Student: The target is the hydroxyphenylacetyl-CoA thioesterase PaaI.

Target sequence: MNAEEQQAAAERYGRWMAQHDRFANALGIELQQVAPGYCRVSMQVREEMLNAVGMTHGGATFSLADFAFAVASNSHGRTAVALSAQINYPGASRAGDQLVAEAKEASVSGRTGLYNIEVRNQEQRLVAQFTGTVYRRTDNLSEWMNGEKR

Starting binder: MSEEERFEKILSLIMEALRRRGVPFSLTPEKIILAEKGNKVVEIELKRHGRGNFIAFARVKDRKTGEVSLLSATLKKEGVEEKIDKHLDVVFQ

Predicted starting complex, target first:
């Protein structure tokens, strides 16, 4: 598959995931860019996402990064399931902020993949750094898209 | 209003927002909006998103750099026009 076909496929997988991920939809997560091994997504921080002290709940920030991770890791067609994820929160954010998560594939070796995700606010300040690993299955995401798996 | 009627209404709102911005466009038989302004070539596709909501995808290609972006916007029952305007400002800015 040439690079143009790989790009088109990654876009199709990303569209499908954005359309069907109910949790991402509830959080208002939206695509900005998809490519093989890459994803950028955004989310506006709403009042119901705040913790007890009025700052963005770490779980909301985690969920944004996790969706970027999922799209990037599934962008090659083989389904990829999370094995591990960890996050650091070097910066805070607040209601009204626009958060952007950018996921980049760091390596793929056999059945595993490593991804780095940075979350930045509208001023490009680092809010979170997320690292995740996936197990790459033998089935293809297209099988789910076509209704061949449940 | 049926979901099909809402689909057509939202599609019409997107096209009207393009007209207000002076963006030439056409609509395919598959209901994909093809728009072009400056170096940007844009395909907009509207899909059902469940519970009466819709999601719009905009594939934006820059002719000079070859850069491709894939943006989405969730369009709920309220605030659709403002949401469309905001996202089109981003696409064509």
């Amino acid at each position: 598959m040439n690079a143009e076909e790989q790009q088109a496929a990654a876009e199709r997988y990303g569209r499908w995931m954005a359309q069907h991920d109910r949790f991402a939809n509830a959080l208002g997560i939206e695509l900005q860019q998809v490519a093989p091994g890459y994803c950028r997504v955004s989310m506006q921080v709403r009042e119901e996402m705040l913790n007890a002290v009025g700052m963005t709940h770490g779980g909301a920030t985690f969920s944004l990064a996790d969706f970027a991770f999922a799209v990037a890791s599934n962008s090659h067609g083989r389904t990829a399931v999370a094995l591990s994820a960890q996050i650091n929160y070097p910066g805070a954010s607040r209601a009204g902020d626009q958060l952007v998560a950018e996921a980049k594939e760091a390596s793929v070796s056999g059945r595993t993949g490593l991804y780095n995700i940075e979350v930045r606010n509208q001023e490009q300040r680092l809010v979170a750094q997320f690292t995740g690993t996936v197990y790459r299955r033998t089935d293809n995401l297209s099988e789910w898209m076509n209704g061949e798996k449940r | 209003m049926s979901e099909e009627e809402r689909f057509e209404k939202i599609l019409s709102l997107i096209m009207e927002a393009l007209r207000r911005r002076g963006v030439p466009f056409s609509l395919t038989p598959e209901k994909i909006i093809l728009a072009e302004k400056g170096n940007k070539v844009v395909e907009i596709e509207l899909k059902r998103h469940g519970r009466g909501n819709f999601i719009a995808f905009a594939r934006v290609k820059d002719r000079k750099t070859g850069e491709v972006s894939l943006l989405s916007a969730t369009l709920k029952k309220e605030g659709v026009e403002e949401k469309i305007d905001k996202h089109l400002d981003v696409v064509f800015q």

Tutor: All structures and effects here come from comparing computationally predicted complexes, not from measurement.

Student: What happens when the binder takes R59H, L70I and A73L together?

Tutor: The design is predicted to bind far worse. In the parent, Arg59 forms a salt bridge with target Glu11, Leu70 nestles among target Glu11, Arg15, Leu31 and Val34, and Ala73 grazes target Glu30. The variant cannot be placed reliably, and no single change can be blamed.

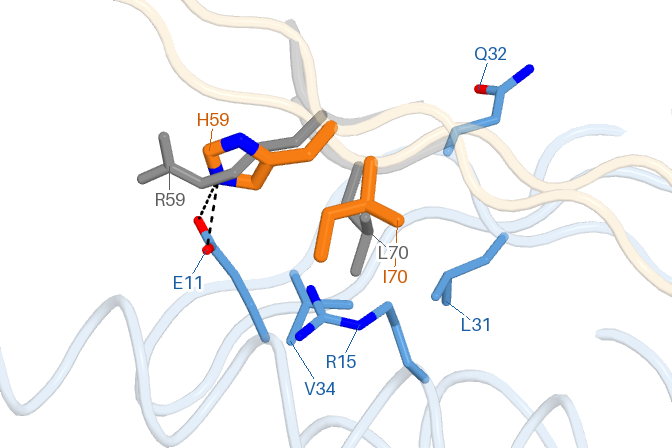
Binder changes L70I and R59H near target Glu11, Arg15 and Leu31, with old side chains gray, new ones orange and target residues blue. In every panel, a dashed line is a polar contact in that particular model; some don't hold up in repeat predictions, and the text doesn't count them.

Student: What about H49F, in the binder's third strand?

Tutor: It underperforms in silico. Phenylalanine still rests against target Gln19 and Asn25, but cannot make histidine's hydrogen bonds to the Gln19 backbone and to Asn25, which probably matters. Binder Glu45 also loses its salt bridge to target Arg15.

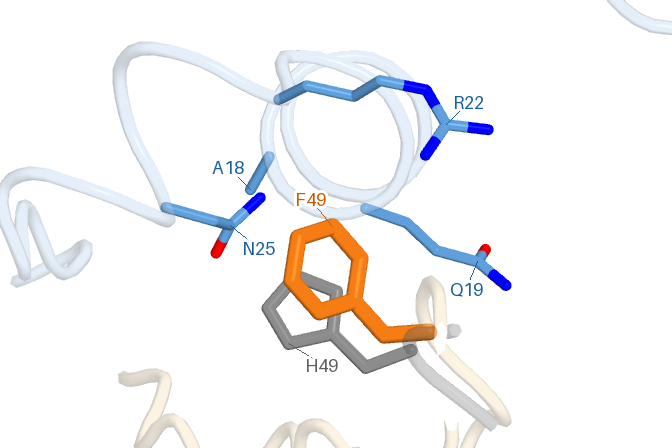
H49F beside target Gln19, Arg22 and Asn25.

Student: And K47L, H49W and E67S combined?

Tutor: They are predicted to be very harmful. Leu47 keeps lysine's contact with target Gln19 and adds Arg15, Trp49 leans on target Asn25 without histidine's hydrogen bonds, and Ser67 gives up a faint contact with target Gln33. Binder Lys76 gains a hydrogen bond to the backbone of target Ala26, but binder Ile55, Arg59 and Ser72 lose packing. The three effects cannot be separated.

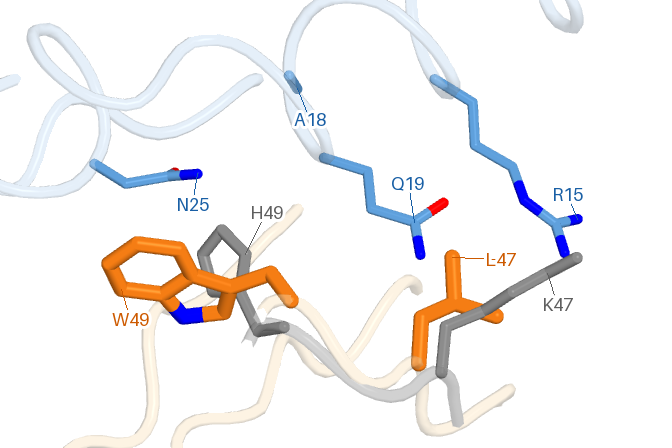
H49W and K47L with target Arg15, Gln19 and Asn25.

Student: How does S72E, in the fifth strand, fare?

Tutor: It is predicted to destabilize the complex greatly. Glutamate retains the hydrogen bonds to target Leu31, but now lies against target Glu30, where its length and negative charge may fit poorly. Binder Glu45 and Ile55 also lose their respective contacts with target Arg15 and Ala18.

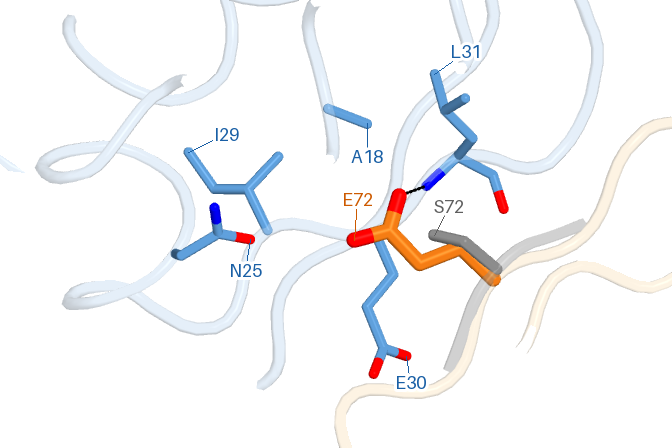
S72E next to target Glu30 and Leu31.

Student: What does L70K do on the same strand?

Tutor: It is predicted to diminish binding sharply, leaving no dependable arrangement of the complex. Leu70 pairs its backbone with the target strand at Gln32 and Gln33, while its side chain meets target Leu31 and Val34. A charged group probably suits those hydrophobic neighbors badly.

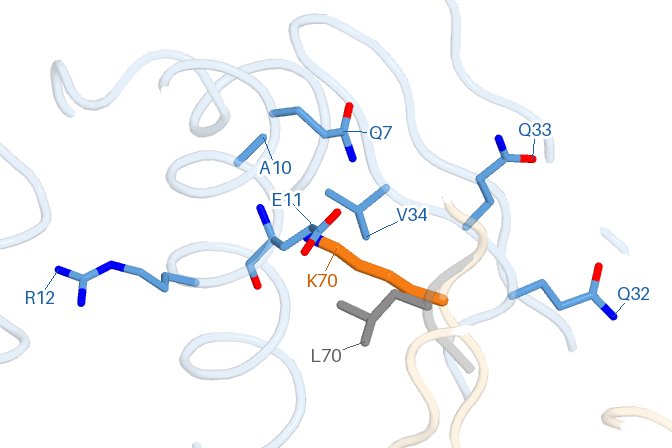
L70K laid onto the parent's pose, near target Glu11, Gln32 and Val34.

Student: And V68I?

Tutor: This design is predicted to bind better and becomes the parent. Isoleucine is a little larger and, like valine, suits a strand. Both make the same backbone hydrogen bond to target Gln33, so the contacts don't explain the gain.

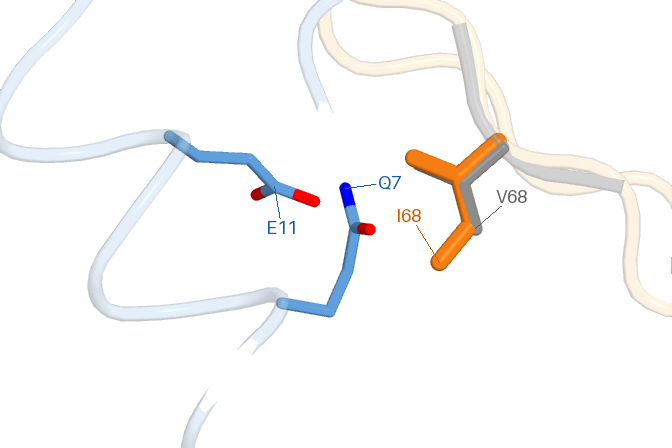
V68I with target Gln7 and Glu11.

Student: What comes of G50D, in the third strand?

Tutor: It is predicted to be helpful, and is carried forward. Glycine has no lasting contact with the target, whereas aspartate rests against target Asn25. That added contact may account for the benefit, as might a less flexible backbone.

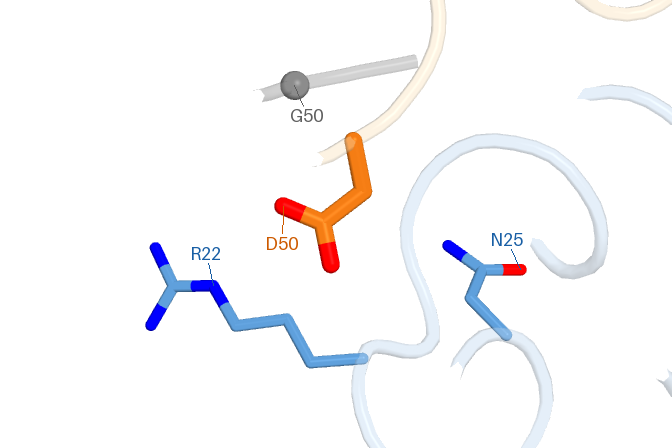
G50D near target Arg22 and Asn25.

Student: How about T74L, in the fifth strand?

Tutor: It underperforms badly in silico. The backbone of Thr74 hydrogen-bonds to target Glu30, but with leucine the binder sits differently, and Leu74 meets target Glu4. A purely hydrophobic side chain may be ill suited to the original polar surroundings.

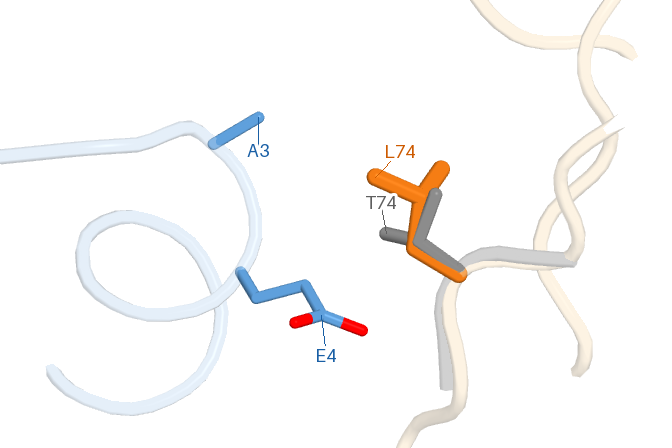
T74L near target Ala3 and Glu4, with the parent laid onto the new pose.

Student: And A73T, next door?

Tutor: The change is predicted to be harmless but no real help, so the parent keeps alanine. Threonine turns a glancing contact with target Glu30 into a hydrogen bond. Perhaps that bond only repays the cost of displacing water.

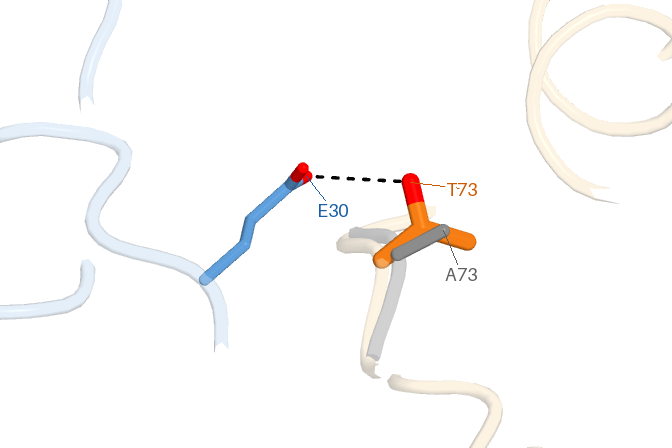
A73T beside target Glu30.

Student: What is the effect of S72L?

Tutor: Predicted binding is far worse, and no trustworthy placement emerges. Ser72 lies against target Leu31 and hydrogen-bonds to its backbone through both main chain and side chain. Since glutamate also fares badly, this spot probably needs a small residue.

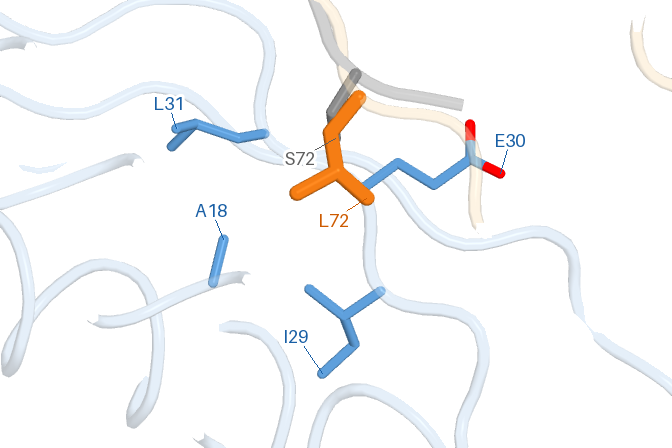
S72L among target Ala18, Ile29, Glu30 and Leu31.

Student: What about A73W?

Tutor: It is predicted to diminish binding. Despite its size, tryptophan only brushes target Glu30, as alanine does. Binder Leu70 and Thr74 even gain hydrogen bonds, to target Gln33 and Glu30 respectively, so the contacts leave the decline unexplained.

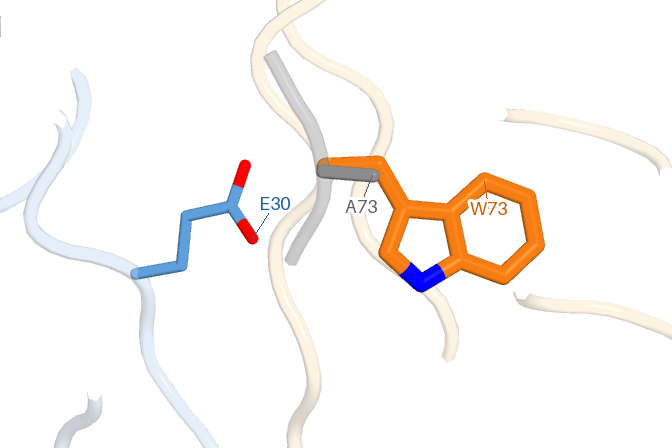
A73W with target Glu30.

Student: And L71H, also in the fifth strand?

Tutor: That is predicted to be harmful. Either residue lies against target Gln32, and binder Leu70 gains a backbone hydrogen bond with target Gln33. Nothing in these contacts accounts for the setback.

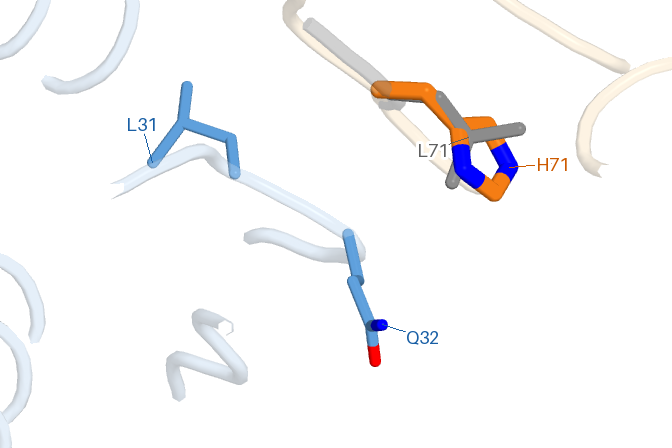
L71H alongside target Leu31 and Gln32.

Student: How does L70D compare with the parent?

Tutor: It is predicted to destabilize the complex severely, and the binder finds no convincing position. Aspartate is short and charged, a poor substitute for leucine against target Leu31 and Val34. With lysine also disfavored, lost hydrophobic packing is a likelier cause than the sign of the charge.

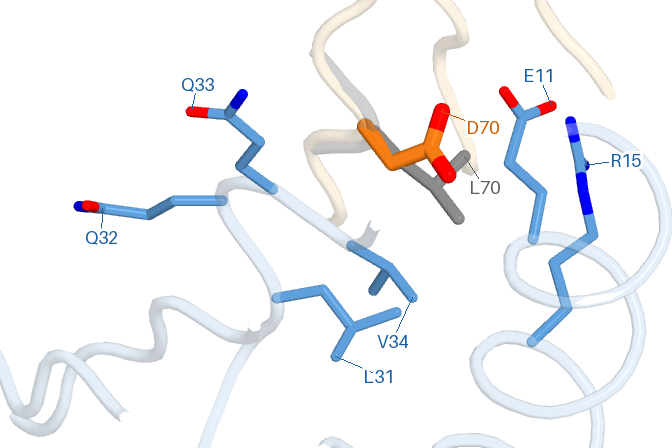
L70D laid onto the parent's pose, among target Glu11, Arg15, Leu31 and Val34.

Student: What does T28N do, in the first strand?

Tutor: Predicted binding is essentially unchanged, and the parent stays. Neither threonine nor asparagine keeps in contact with the target, which fits a neutral result.

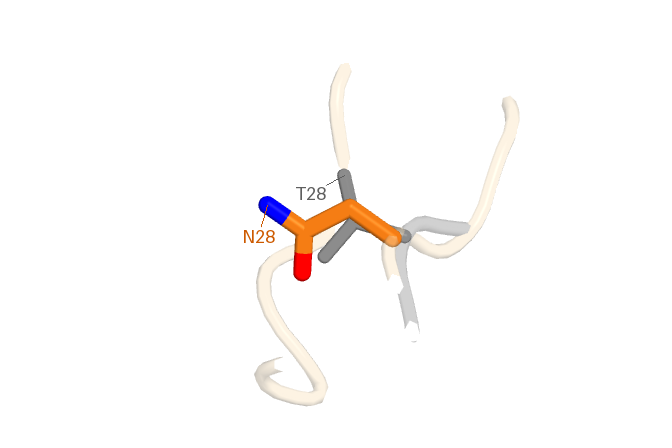
T28N, with no target residue close enough to draw.

Student: And F57D, in the fourth strand?

Tutor: The design is predicted to bind much worse, with no reliable docking. The ring of Phe57 covers target Arg15, Ala18 and Leu31, spanning the target's helix and strand. Aspartate presumably removes that packing and puts a charge against a largely nonpolar patch.

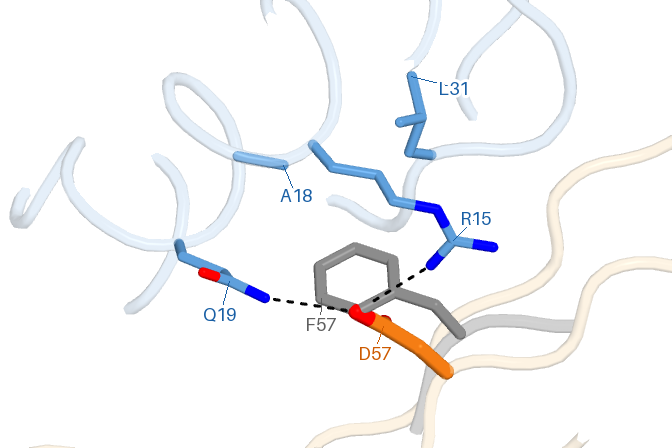
F57D facing target Arg15, Ala18 and Leu31.

Student: What happens with H49S, D50Q and T74H together?

Tutor: This design outperforms the parent in silico and replaces it. Ser49 gives up histidine's packing but keeps a hydrogen bond to target Asn25. The longer Gln50 still touches Asn25, reaches target Arg22 and hydrogen-bonds to the backbone of target Gln19. His74 retains the backbone bond to target Glu30, lies against target Asn25, Gly28 and Glu30, and hydrogen-bonds to Asn25 and the backbone of target Ile29. This richer polar network plausibly helps, though no single change can take the credit.

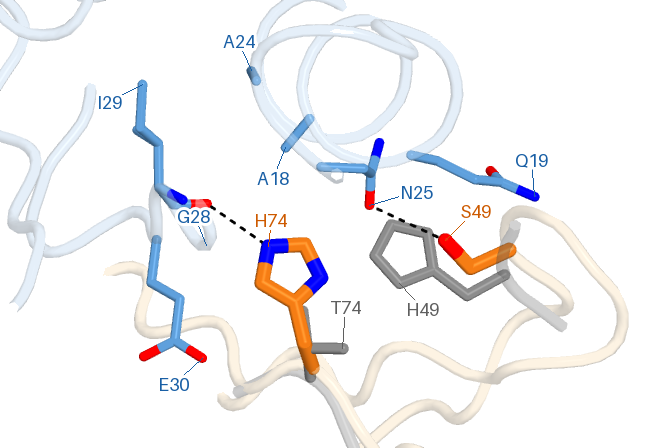
T74H and H49S around target Gln19, Asn25, Gly28, Ile29 and Glu30.

Student: And I55Y, L71Y and K83E?

Tutor: Together they are predicted to be very harmful. In the fourth strand, Tyr55 trades contact with target Ala18 for packing and a hydrogen bond at target Asn25. Binder Ser49 and Gln50 lose their hold on Asn25, and binder Lys47 leaves target Gln19. Tyr71 touches target Gln32 as leucine does. In the second helix, K83E replaces a salt bridge to target Glu30 with a like charge nearby. Crowding and repulsion may both contribute, but their shares are unknown.

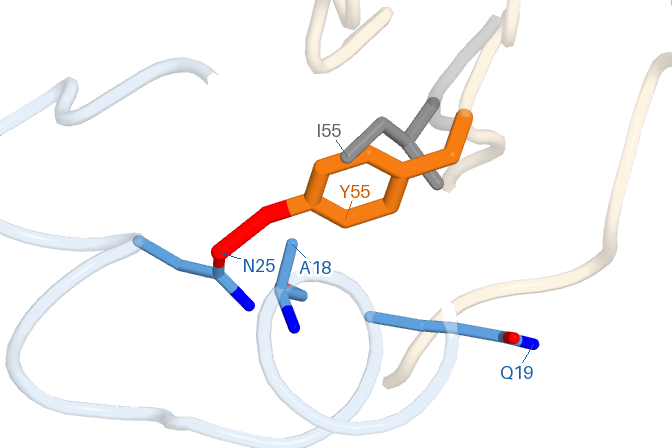
I55Y near target Ala18, Gln19 and Asn25.

Student: Which design is best overall?

Tutor: The one carrying H49S, G50Q, V68I and T74H relative to the start. It is predicted to bind far better than the starting binder, with a confidently modelled interface.

Final binder: MSEEERFEKILSLIMEALRRRGVPFSLTPEKIILAEKGNKVVEIELKRSQRGNFIAFARVKDRKTGEISLLSAHLKKEGVEEKIDKHLDVVFQ

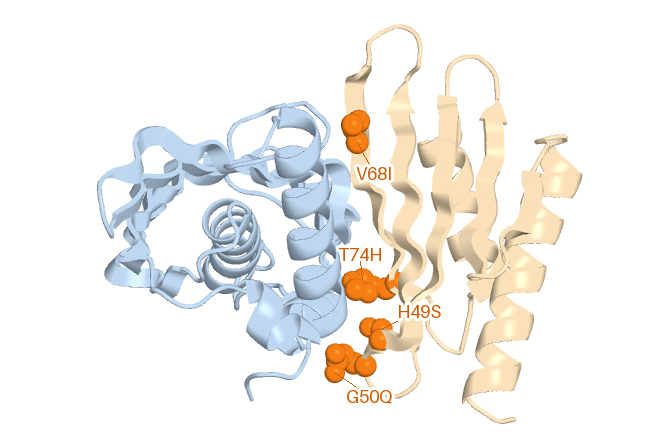
The whole final complex, with the target pale blue, the binder pale orange and side chains that differ from the start as orange spheres.

Student: So what does this target want from a binder?

Tutor: The predictions favor a binder strand that pairs with target Leu31 and Gln32 through the backbones of Ser72 and Leu70. They favor hydrophobic side chains at the center, leucine at binder position 70 and phenylalanine at 57, with a small serine at 72 and leucine over histidine at 71. Isoleucine is preferred to valine at 68, for unclear reasons.

Around target Asn25, they favor side chains that can hydrogen-bond, with the binder's Ser49, Gln50 and His74 as the best set tried. The best design also keeps Ile55 against target Ala18, along with complementary charges: binder Glu45, Arg59 and Lys83 face target Arg15, Glu11 and Glu30 respectively, though none of these is tested alone.

On the binder, the predictions argue against either charge at 70, aspartate at 57, larger residues at 72, tryptophan at 73, and purely hydrophobic side chains at 49 or 74. Acidic residues close to target Glu30 also look best avoided.